The starting design is a 63-residue minibinder that lays two helices and a C-terminal loop against a MarR family winged helix-turn-helix transcriptional regulator from Nocardioidaceae. All structures and effects described here come from computational prediction, and real binding may differ.

Target sequence: MTSMTAFTQTPAWTLATALGRYEQTRREVEVASTLGRAELRLMWLLAQGDPMTLRDVADHLGLEQSTVNRQVNTALEAGLVRRFRAPGCSVYQIEVTEHGAQLFSEDAAWNLGLLDKALAALPPEQRITFPALLSEFVEAYAHALTSSHPAGQVSTRP

Starting design: SEEYPEDFQELIRDMRSLRRLARYLRENSGDGDDDEAIEIVEEVYSDLKKVFDSFFSFFIRPN

Predicted structure:
Amino acid sequence: MTSMTAFTQTPAWTLATALGRYEQTRREVEVASTLGRAELRLMWLLAQGDPMTLRDVADHLGLEQSTVNRQVNTALEAGLVRRFRAPGCSVYQIEVTEHGAQLFSEDAAWNLGLLDKALAALPPEQRITFPALLSEFVEAYAHALTSSHPAGQVSTRP
Amino acid sequence: SEEYPEDFQELIRDMRSLRRLARYLRENSGDGDDDEAIEIVEEVYSDLKKVFDSFFSFFIRPN
């Protein structure tokens, strides 16, 4: 069977299989997280800086206004964000609460901790090398896509 | 590490504080007296935001 399955013994096939399993595990991690995807996106946006209007949120997330209204209302009910009007302002603004920031930070930390635990299964010398090589691969993969696109390919260099 | 939750909260707090400081300086410096200070604050914020966004791309998958 070696010759008939030789392609499944290539580094590329091994990598594709591993990445597929990683993506499946990422979905499971997302389900297990305290905050759902919509809440995490909202916290990411609002935690960074100034309070935002619902329109600002919709524009930044690329969402329909009705979708943002529902997601923000859910976050308000969960105590993740609060709504207020600044003195002299006719429009409500949304900002993250201390509770929301804490939960967001805890989910982020939990996710990074899972990576630490996974790396601990590797020999100590590889725990630094593997992330560095993966980072290089990710950049090279993106370049390979760009270089294979007809409109973007003009170079003959290696 | 065991400090990750506190590290993320500190990053968020620092980013928000820098935004507030920049806004305060712009609103209270009518003649541009604080232009250099504002530029420095905005640059530090931009550096922190790059770190924050890099982690976010890992943390929250696109649709």
């Amino acid at each position: 069977m070696t010759s008939m399955t030789a392609f499944t013994q290539t580094p590329a096939w091994t990598l594709a299989t591993a990445l597929g399993r990683y993506e499946q595990t990422r979905r499971e991690v997302e389900v297990a997280s305290t905050l759902g995807r919509a809440e995490l996106r909202l916290m990411w946006l609002l935690a960074q800086g100034d309070p935002m209007t619902l329109r600002d949120v919709a524009d930044h997330l690329g969402l329909e206004q009705s979708t943002v209204n529902r997601q923000v209302n859910t976050a308000l009910e969960a105590g993740l964000v609060r709504r207020f009007r600044a003195p002299g302002c006719s429009v409500y603004q949304i900002e993250v609460t201390e509770h929301g920031a804490q939960l967001f930070s805890e989910d982020a930390a939990w996710n990074l901790g899972l990576l630490d635990k996974a790396l601990a299964a590797l020999p100590p010398e590889q725990r630094i090398t593997f992330p560095a090589l993966l980072s290089e691969f990710v950049e090279a993969y993106a370049h390979a896509l760009t270089s294979s696109h007809p409109a973007g390919q003009v170079s003959t260099r290696p | 590490s065991e400090e990750y939750p506190e590290d993320f909260q500190e990053l968020i707090r620092d980013m928000r504080s820098l935004r507030r400081l920049a806004r305060y300086l712009r609103e209270n410096s009518g003649d541009g007296d604080d232009d250099e200070a504002i530029e420095i604050v905005e640059e530090v914020y931009s550096d922190l935001k790059k770190v924050f966004d890099s982690f976010f791309s890992f943390f929250i998958r696109p649709n």

In the binder's first helix, Phe8 and Ile12 rest on the target helix spanning Phe104 to Leu112, while Arg19 and Arg23 pair with target Asp50. The second helix presents Phe52, Phe55, Phe56, Phe58 and Phe59 to a largely nonpolar surface that includes target Trp44, Phe104 and Leu115. Each variant is compared with the template, the best design up to that point.

After Arg19Leu/Phe52Asn/Phe59Gln, predicted affinity is far lower. No reliable pose emerges. Leucine cannot keep the salt bridge to target Asp50, and polar amides replace rings that lay against target Trp44, Phe104 and Leu40, so any of these mutations could be responsible.

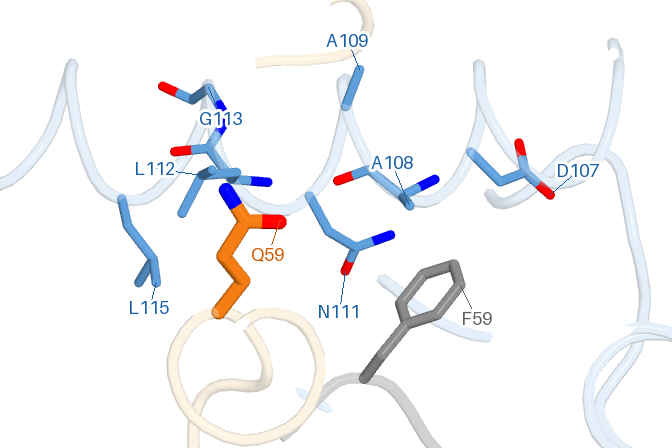
Phe59Gln, overlaid on the template's pose near target Ala108, Asn111 and Leu112, with the old side chain gray, the new one orange and target residues blue. Each close-up shows one of several predicted models, with close polar atoms joined by dashes; the text goes by what most predictions agree on, which may be fewer bonds.

The expectation is that Met15Tyr/Asp53Met greatly weakens binding. The binder's placement again becomes uncertain. A rigid ring may fit poorly where flexible Met15 touched target Gln48, and methionine cannot reproduce the hydrogen bond from Asp53 to target Trp44.

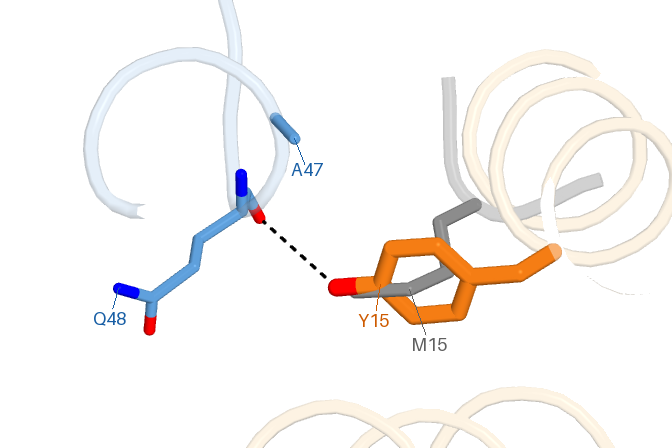
Met15Tyr beside target Ala47 and Gln48.

Put simply, Arg23Lys/Lys49Leu makes the modelled binder hold less tightly. Lysine preserves the salt bridge to target Asp50, but Leu49 only leans on target Gln48, where Lys49 formed a hydrogen bond. Binder Met15 and Phe52 also lose touch with that glutamine, suggesting a wider loosening.

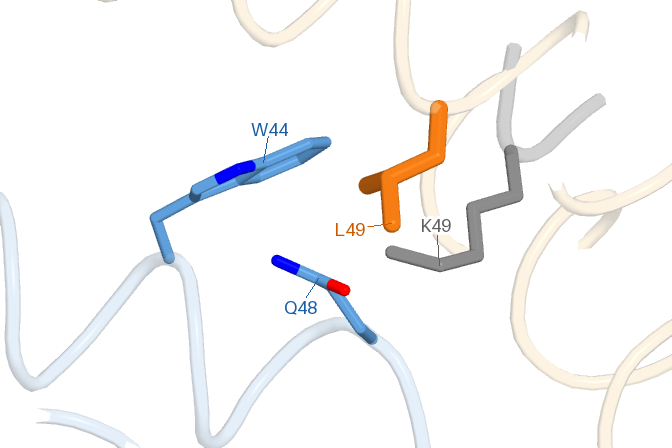
Lys49Leu with target Trp44 and Gln48.

Variant Ile12Tyr/Arg23Glu shows a large loss in predicted affinity. Its pose is unresolved. Tyrosine may crowd the space Ile12 filled against target Ala47 and Phe104, while glutamate would repel target Asp50, the former partner of Arg23.

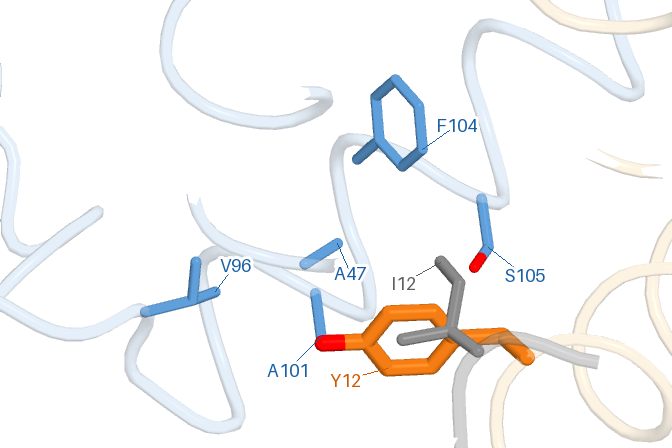
Ile12Tyr among target Ala47, Ala101 and Phe104.

Introduced into the template, Gln9Ser/Arg16His/Phe59Leu impairs computed binding. Ser9 adds a hydrogen bond to target Ser105, His16 bonds to the target backbone at Ala47 instead of Leu46, and Leu59 exchanges target Ala108 for Phe104. Binder Asn63 loses its bond to target Arg37, but these modest shifts do not clearly explain the decline.

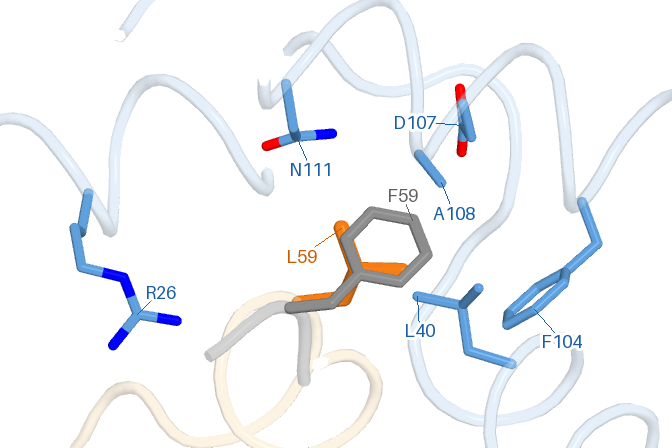
Phe59Leu near target Leu40, Phe104 and Asn111.

After Arg16Trp/Pro62Asp, predicted affinity is lower. Trp16 gives up the bond to the backbone of target Leu46 and spreads over Ala47, Val96 and Ala101. In the binder's loop, Asp62 gains a salt bridge to target Arg41. These additions may be outweighed at the N-terminus, where binder Tyr4 and Pro5 leave target Ala109 and Tyr4 loses its bond to Asp116.

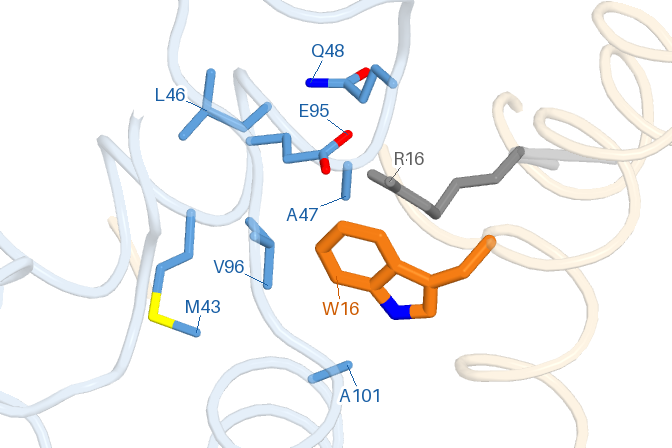
Arg16Trp beside target Ala47, Val96 and Ala101.

Phe52His/Phe55Leu is expected to leave binding about unchanged. His52 keeps the old ring's contacts and adds a hydrogen bond to the backbone of target Trp44, whereas Leu55 no longer reaches target Ala108 or Leu112. Gain and loss may cancel.

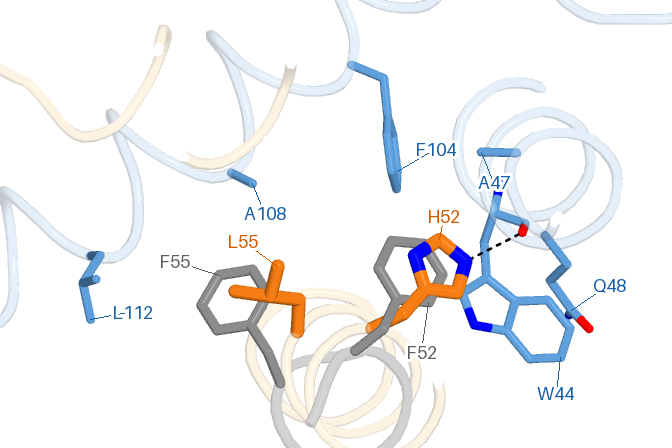
Phe52His and Phe55Leu with target Trp44, Phe104, Ala108 and Leu112.

In short, Arg16Ile/Phe52Tyr/Phe56His makes the modelled binder hold more tightly. Tyr52 retains the packing against target Trp44, Gln48 and Phe104 while bonding to the Trp44 backbone. Ile16 stays on target Ala47, without arginine's backbone bond, and His56 stays on Trp44. A ring that both packs and donates a hydrogen bond is a plausible source of the gain, although no mutation is isolated. This variant becomes the template.

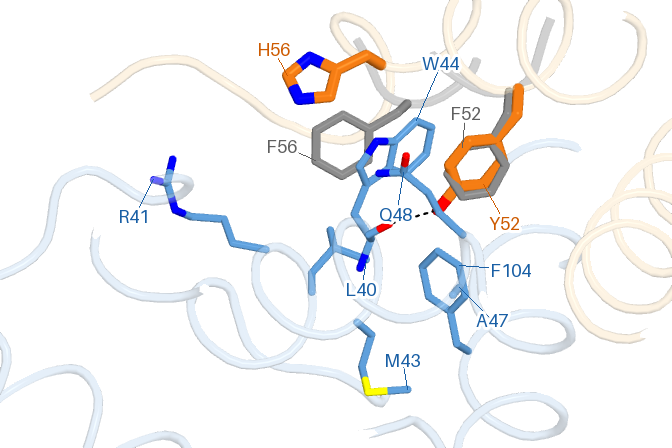
Phe52Tyr and Phe56His around target Trp44, Gln48 and Phe104.

Variant Tyr52Met/Ser57Glu/Phe58Tyr brings a loss in predicted affinity. Met52 covers the same target residues as tyrosine but lacks its backbone hydrogen bond, which may matter. Glu57 finds no stable partner where serine grazed target Arg26, and Tyr58 trades packing on target Leu112 for Arg26.

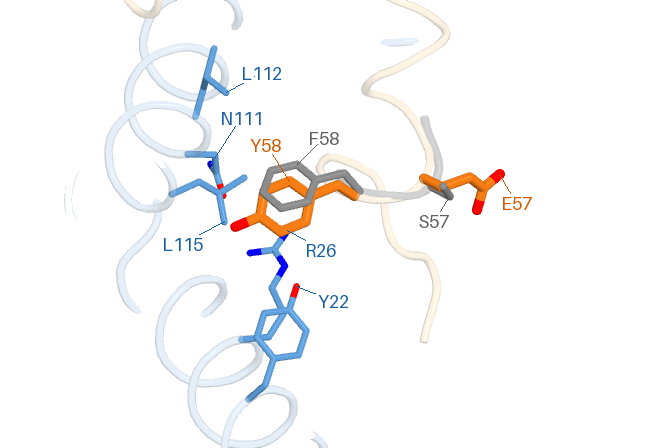
Phe58Tyr and Ser57Glu near target Arg26, Asn111 and Leu115.

Placed in the template, Pro5Gln/Arg20Pro/Arg23Met severely impairs computed binding. Here both arginines formed salt bridges to target Glu95 and hydrogen bonds to the target backbone, Arg20 at Val96 and Arg23 at Gly49. All of these disappear, and a mid-helix proline probably strains the binder as well. Residue 5 shifts from around target Ala109 to Ser105 and Glu106.

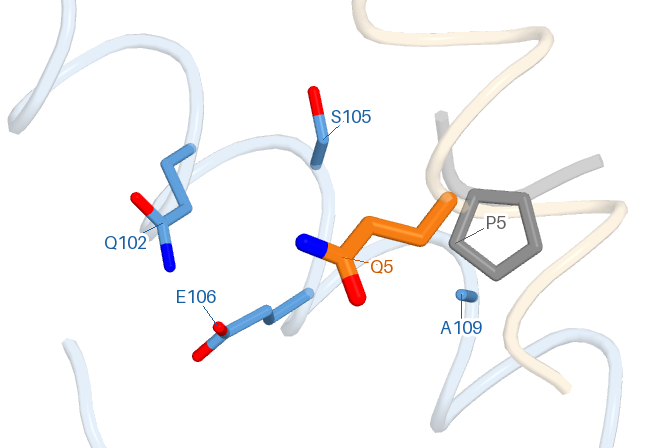
Pro5Gln near target Ser105, Glu106 and Ala109, with the template overlaid on the new pose.

After Phe55Val/Phe58Tyr, predicted affinity is essentially the same. Val55 touches target Trp44 instead of Leu112. Tyr58 keeps the packing on target Asn111, Leu112 and Leu115, adding contact with Arg26 and a hydrogen bond to Asn111. Its tolerance here suggests that the earlier loss with Tyr58 owed more to the accompanying mutations.

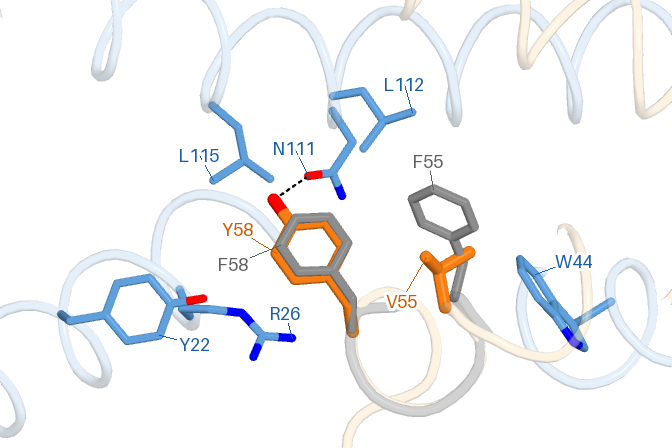
Phe58Tyr and Phe55Val with target Trp44, Asn111, Leu112 and Leu115.

The expectation is that Tyr4Ser/Phe58Met weakens binding sharply. Serine is too short to replace Tyr4 against target Leu112. Met58 keeps only that leucine, losing target Asn111, Leu115 and the backbone bond to Arg26. This patch appears to favor a broad ring.

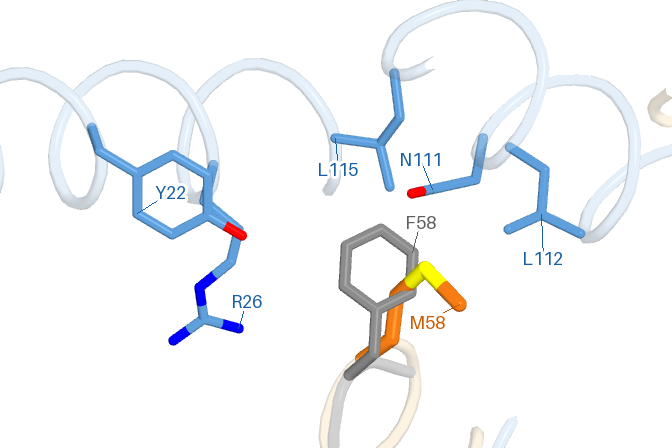
Phe58Met near target Arg26, Leu112 and Leu115.

Put simply, Pro5Ser/Phe59His/Arg61His loosens the binder's predicted grip. His59 forms hydrogen bonds to target Trp44 and Asp107 but leaves Asn111 and Leu112. His61 lacks arginine's salt bridge to target Glu30, and Ser5 moves from around target Ala109 to Glu106. The new polar bonds apparently do not repay these losses.

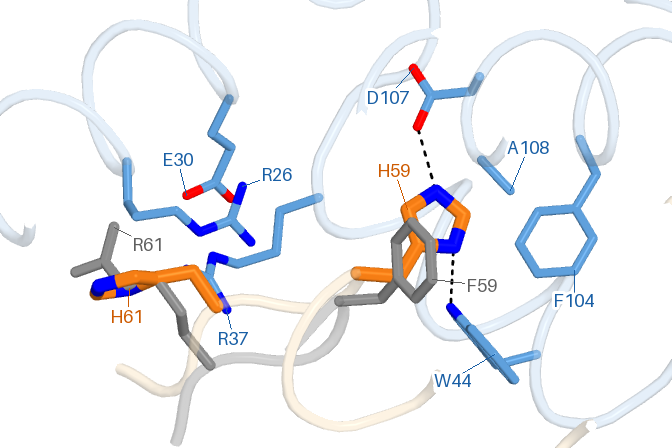
Phe59His and Arg61His with target Glu30, Arg37, Trp44 and Asp107.

Variant Arg23Asn/His56Val gives a large drop in predicted affinity. Short, neutral Asn23 loses the hold arginine had on target Gly49, Pro51 and Glu95. Val56 still meets target Trp44 and adds Phe104, so position 23 is the likelier cause.

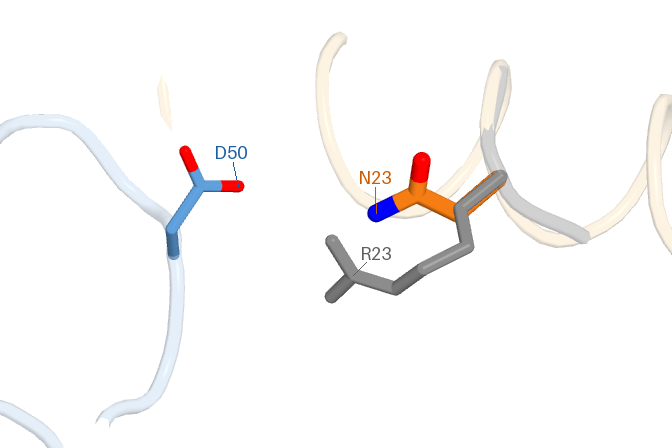
Arg23Asn near target Asp50, with the template overlaid on the new pose.

Swapped into the template, Arg20Tyr/Ile60Tyr/Arg61Gln strongly impairs computed binding. The binder loses the salt bridges from Arg20 to target Glu95 and from Arg61 to Glu30, while Tyr60 keeps target Leu40 and Trp44 but not Arg41. Removing both charges also relieves repulsion from nearby target arginines, apparently too little to compensate.

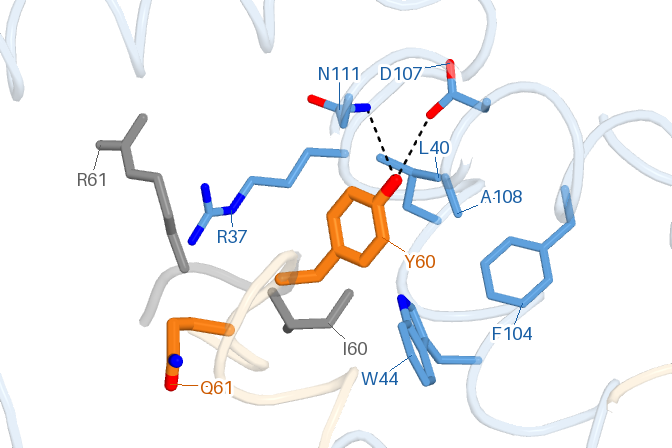
Ile60Tyr and Arg61Gln near target Arg37, Leu40 and Trp44.

After Tyr52His/Ile60Leu, predicted affinity is much lower. No dependable pose is obtained. Histidine was tolerated at position 52 earlier, but may be a poor substitute for tyrosine, or leucine may not match the fit of Ile60 against target Leu40, Arg41 and Trp44.

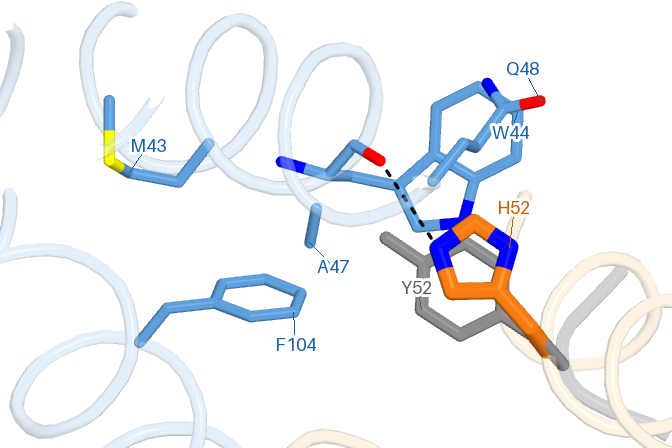
Tyr52His beside target Trp44, Gln48 and Phe104.

His56Glu/Phe59Leu is expected to weaken binding. Leu59 keeps target Ala108, Asn111 and Leu112 but no longer reaches Trp44. Glu56 still lies against that tryptophan, although a carboxylate probably suits its aromatic surface less well than histidine does.

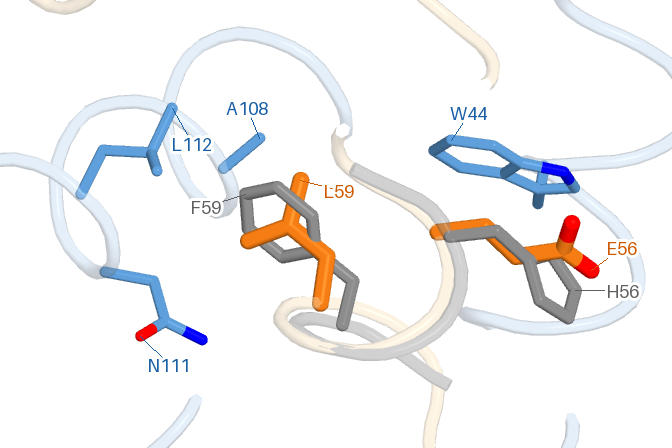
Phe59Leu and His56Glu with target Trp44, Ala108, Asn111 and Leu112.

In short, Ile12Val/Phe59Leu tightens the binder's predicted grip. Leu59 makes the same contacts as in the preceding variant, which points to Glu56 as a liability there, Val12 as an asset here, or both. The smaller valine keeps target Ser105 and withdraws from Phe104, while binder Phe8 gains contact with both, perhaps using the freed space. Both mutations are carried forward.

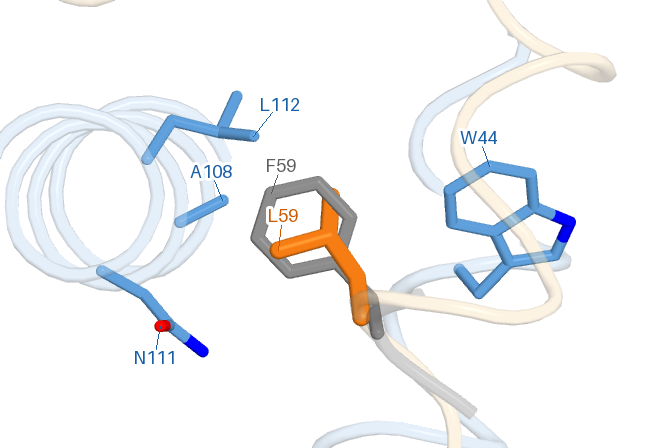
Phe59Leu among target Trp44, Ala108, Asn111 and Leu112.

Variant Phe58Ala/Ile60Val/Arg61Gly shows a steep loss in predicted affinity. Ala58 leaves the patch around target Leu112 and Leu115, Val60 retains only Trp44, and Gly61 gives up the salt bridge to Glu30. Together the truncations probably unseat the binder's C-terminal end.

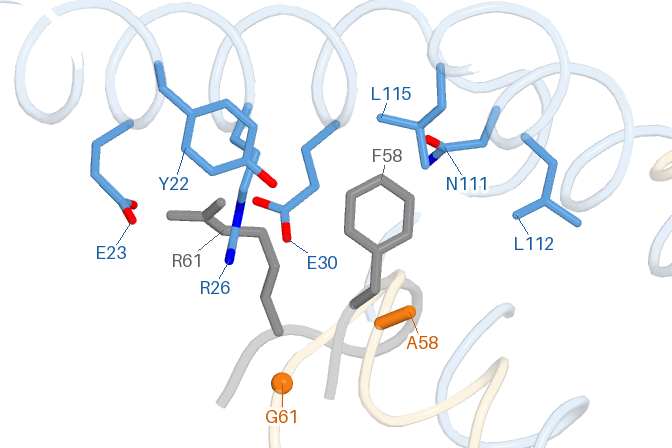
Phe58Ala and Arg61Gly near target Arg26, Glu30, Leu112 and Leu115.

The best design overall thus carries Ile12Val/Arg16Ile/Phe52Tyr/Phe56His/Phe59Leu. Its interface is modelled with confidence, and its predicted binding is far stronger than that of the starting design.

Final design: SEEYPEDFQELVRDMISLRRLARYLRENSGDGDDDEAIEIVEEVYSDLKKVYDSFHSFLIRPN

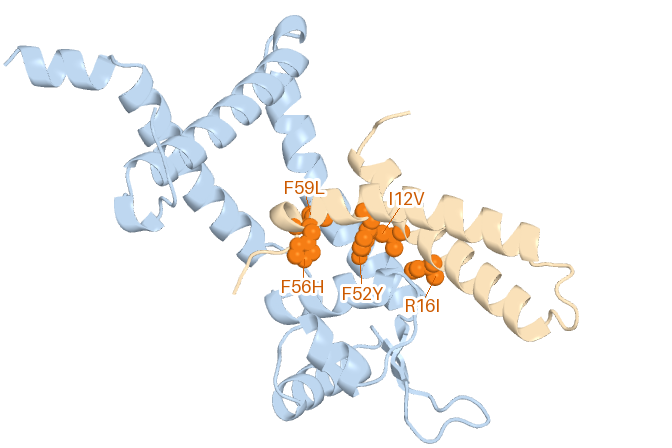
The final complex, with the target pale blue, the binder pale orange and side chains that differ from the start as orange spheres.

For this target, the predictions favor a nonpolar core bordered by charged anchors, with the caveat that every variant combines mutations. Binder position 52 is best served by tyrosine, which packs against target Trp44 and Phe104 and bonds to the backbone. Position 58 favors an aromatic ring over target Leu112 and Leu115. Phe8, Leu59 and Ile60 complete the core, with compact aliphatic residues at 12 and 16 and histidine at 56, while position 55 tolerates smaller side chains. At the edges, the favored designs keep binder Arg19, Arg20 and Arg23 toward target Asp50 and Glu95, Lys49 on Gln48, and Arg61 by Glu30. The predictions argue against neutralizing or reversing those charges, placing proline within the first helix, putting bulky rings at 12, 15 or 16, introducing polar residues at 59, and trimming the side chains at 58, 60 and 61.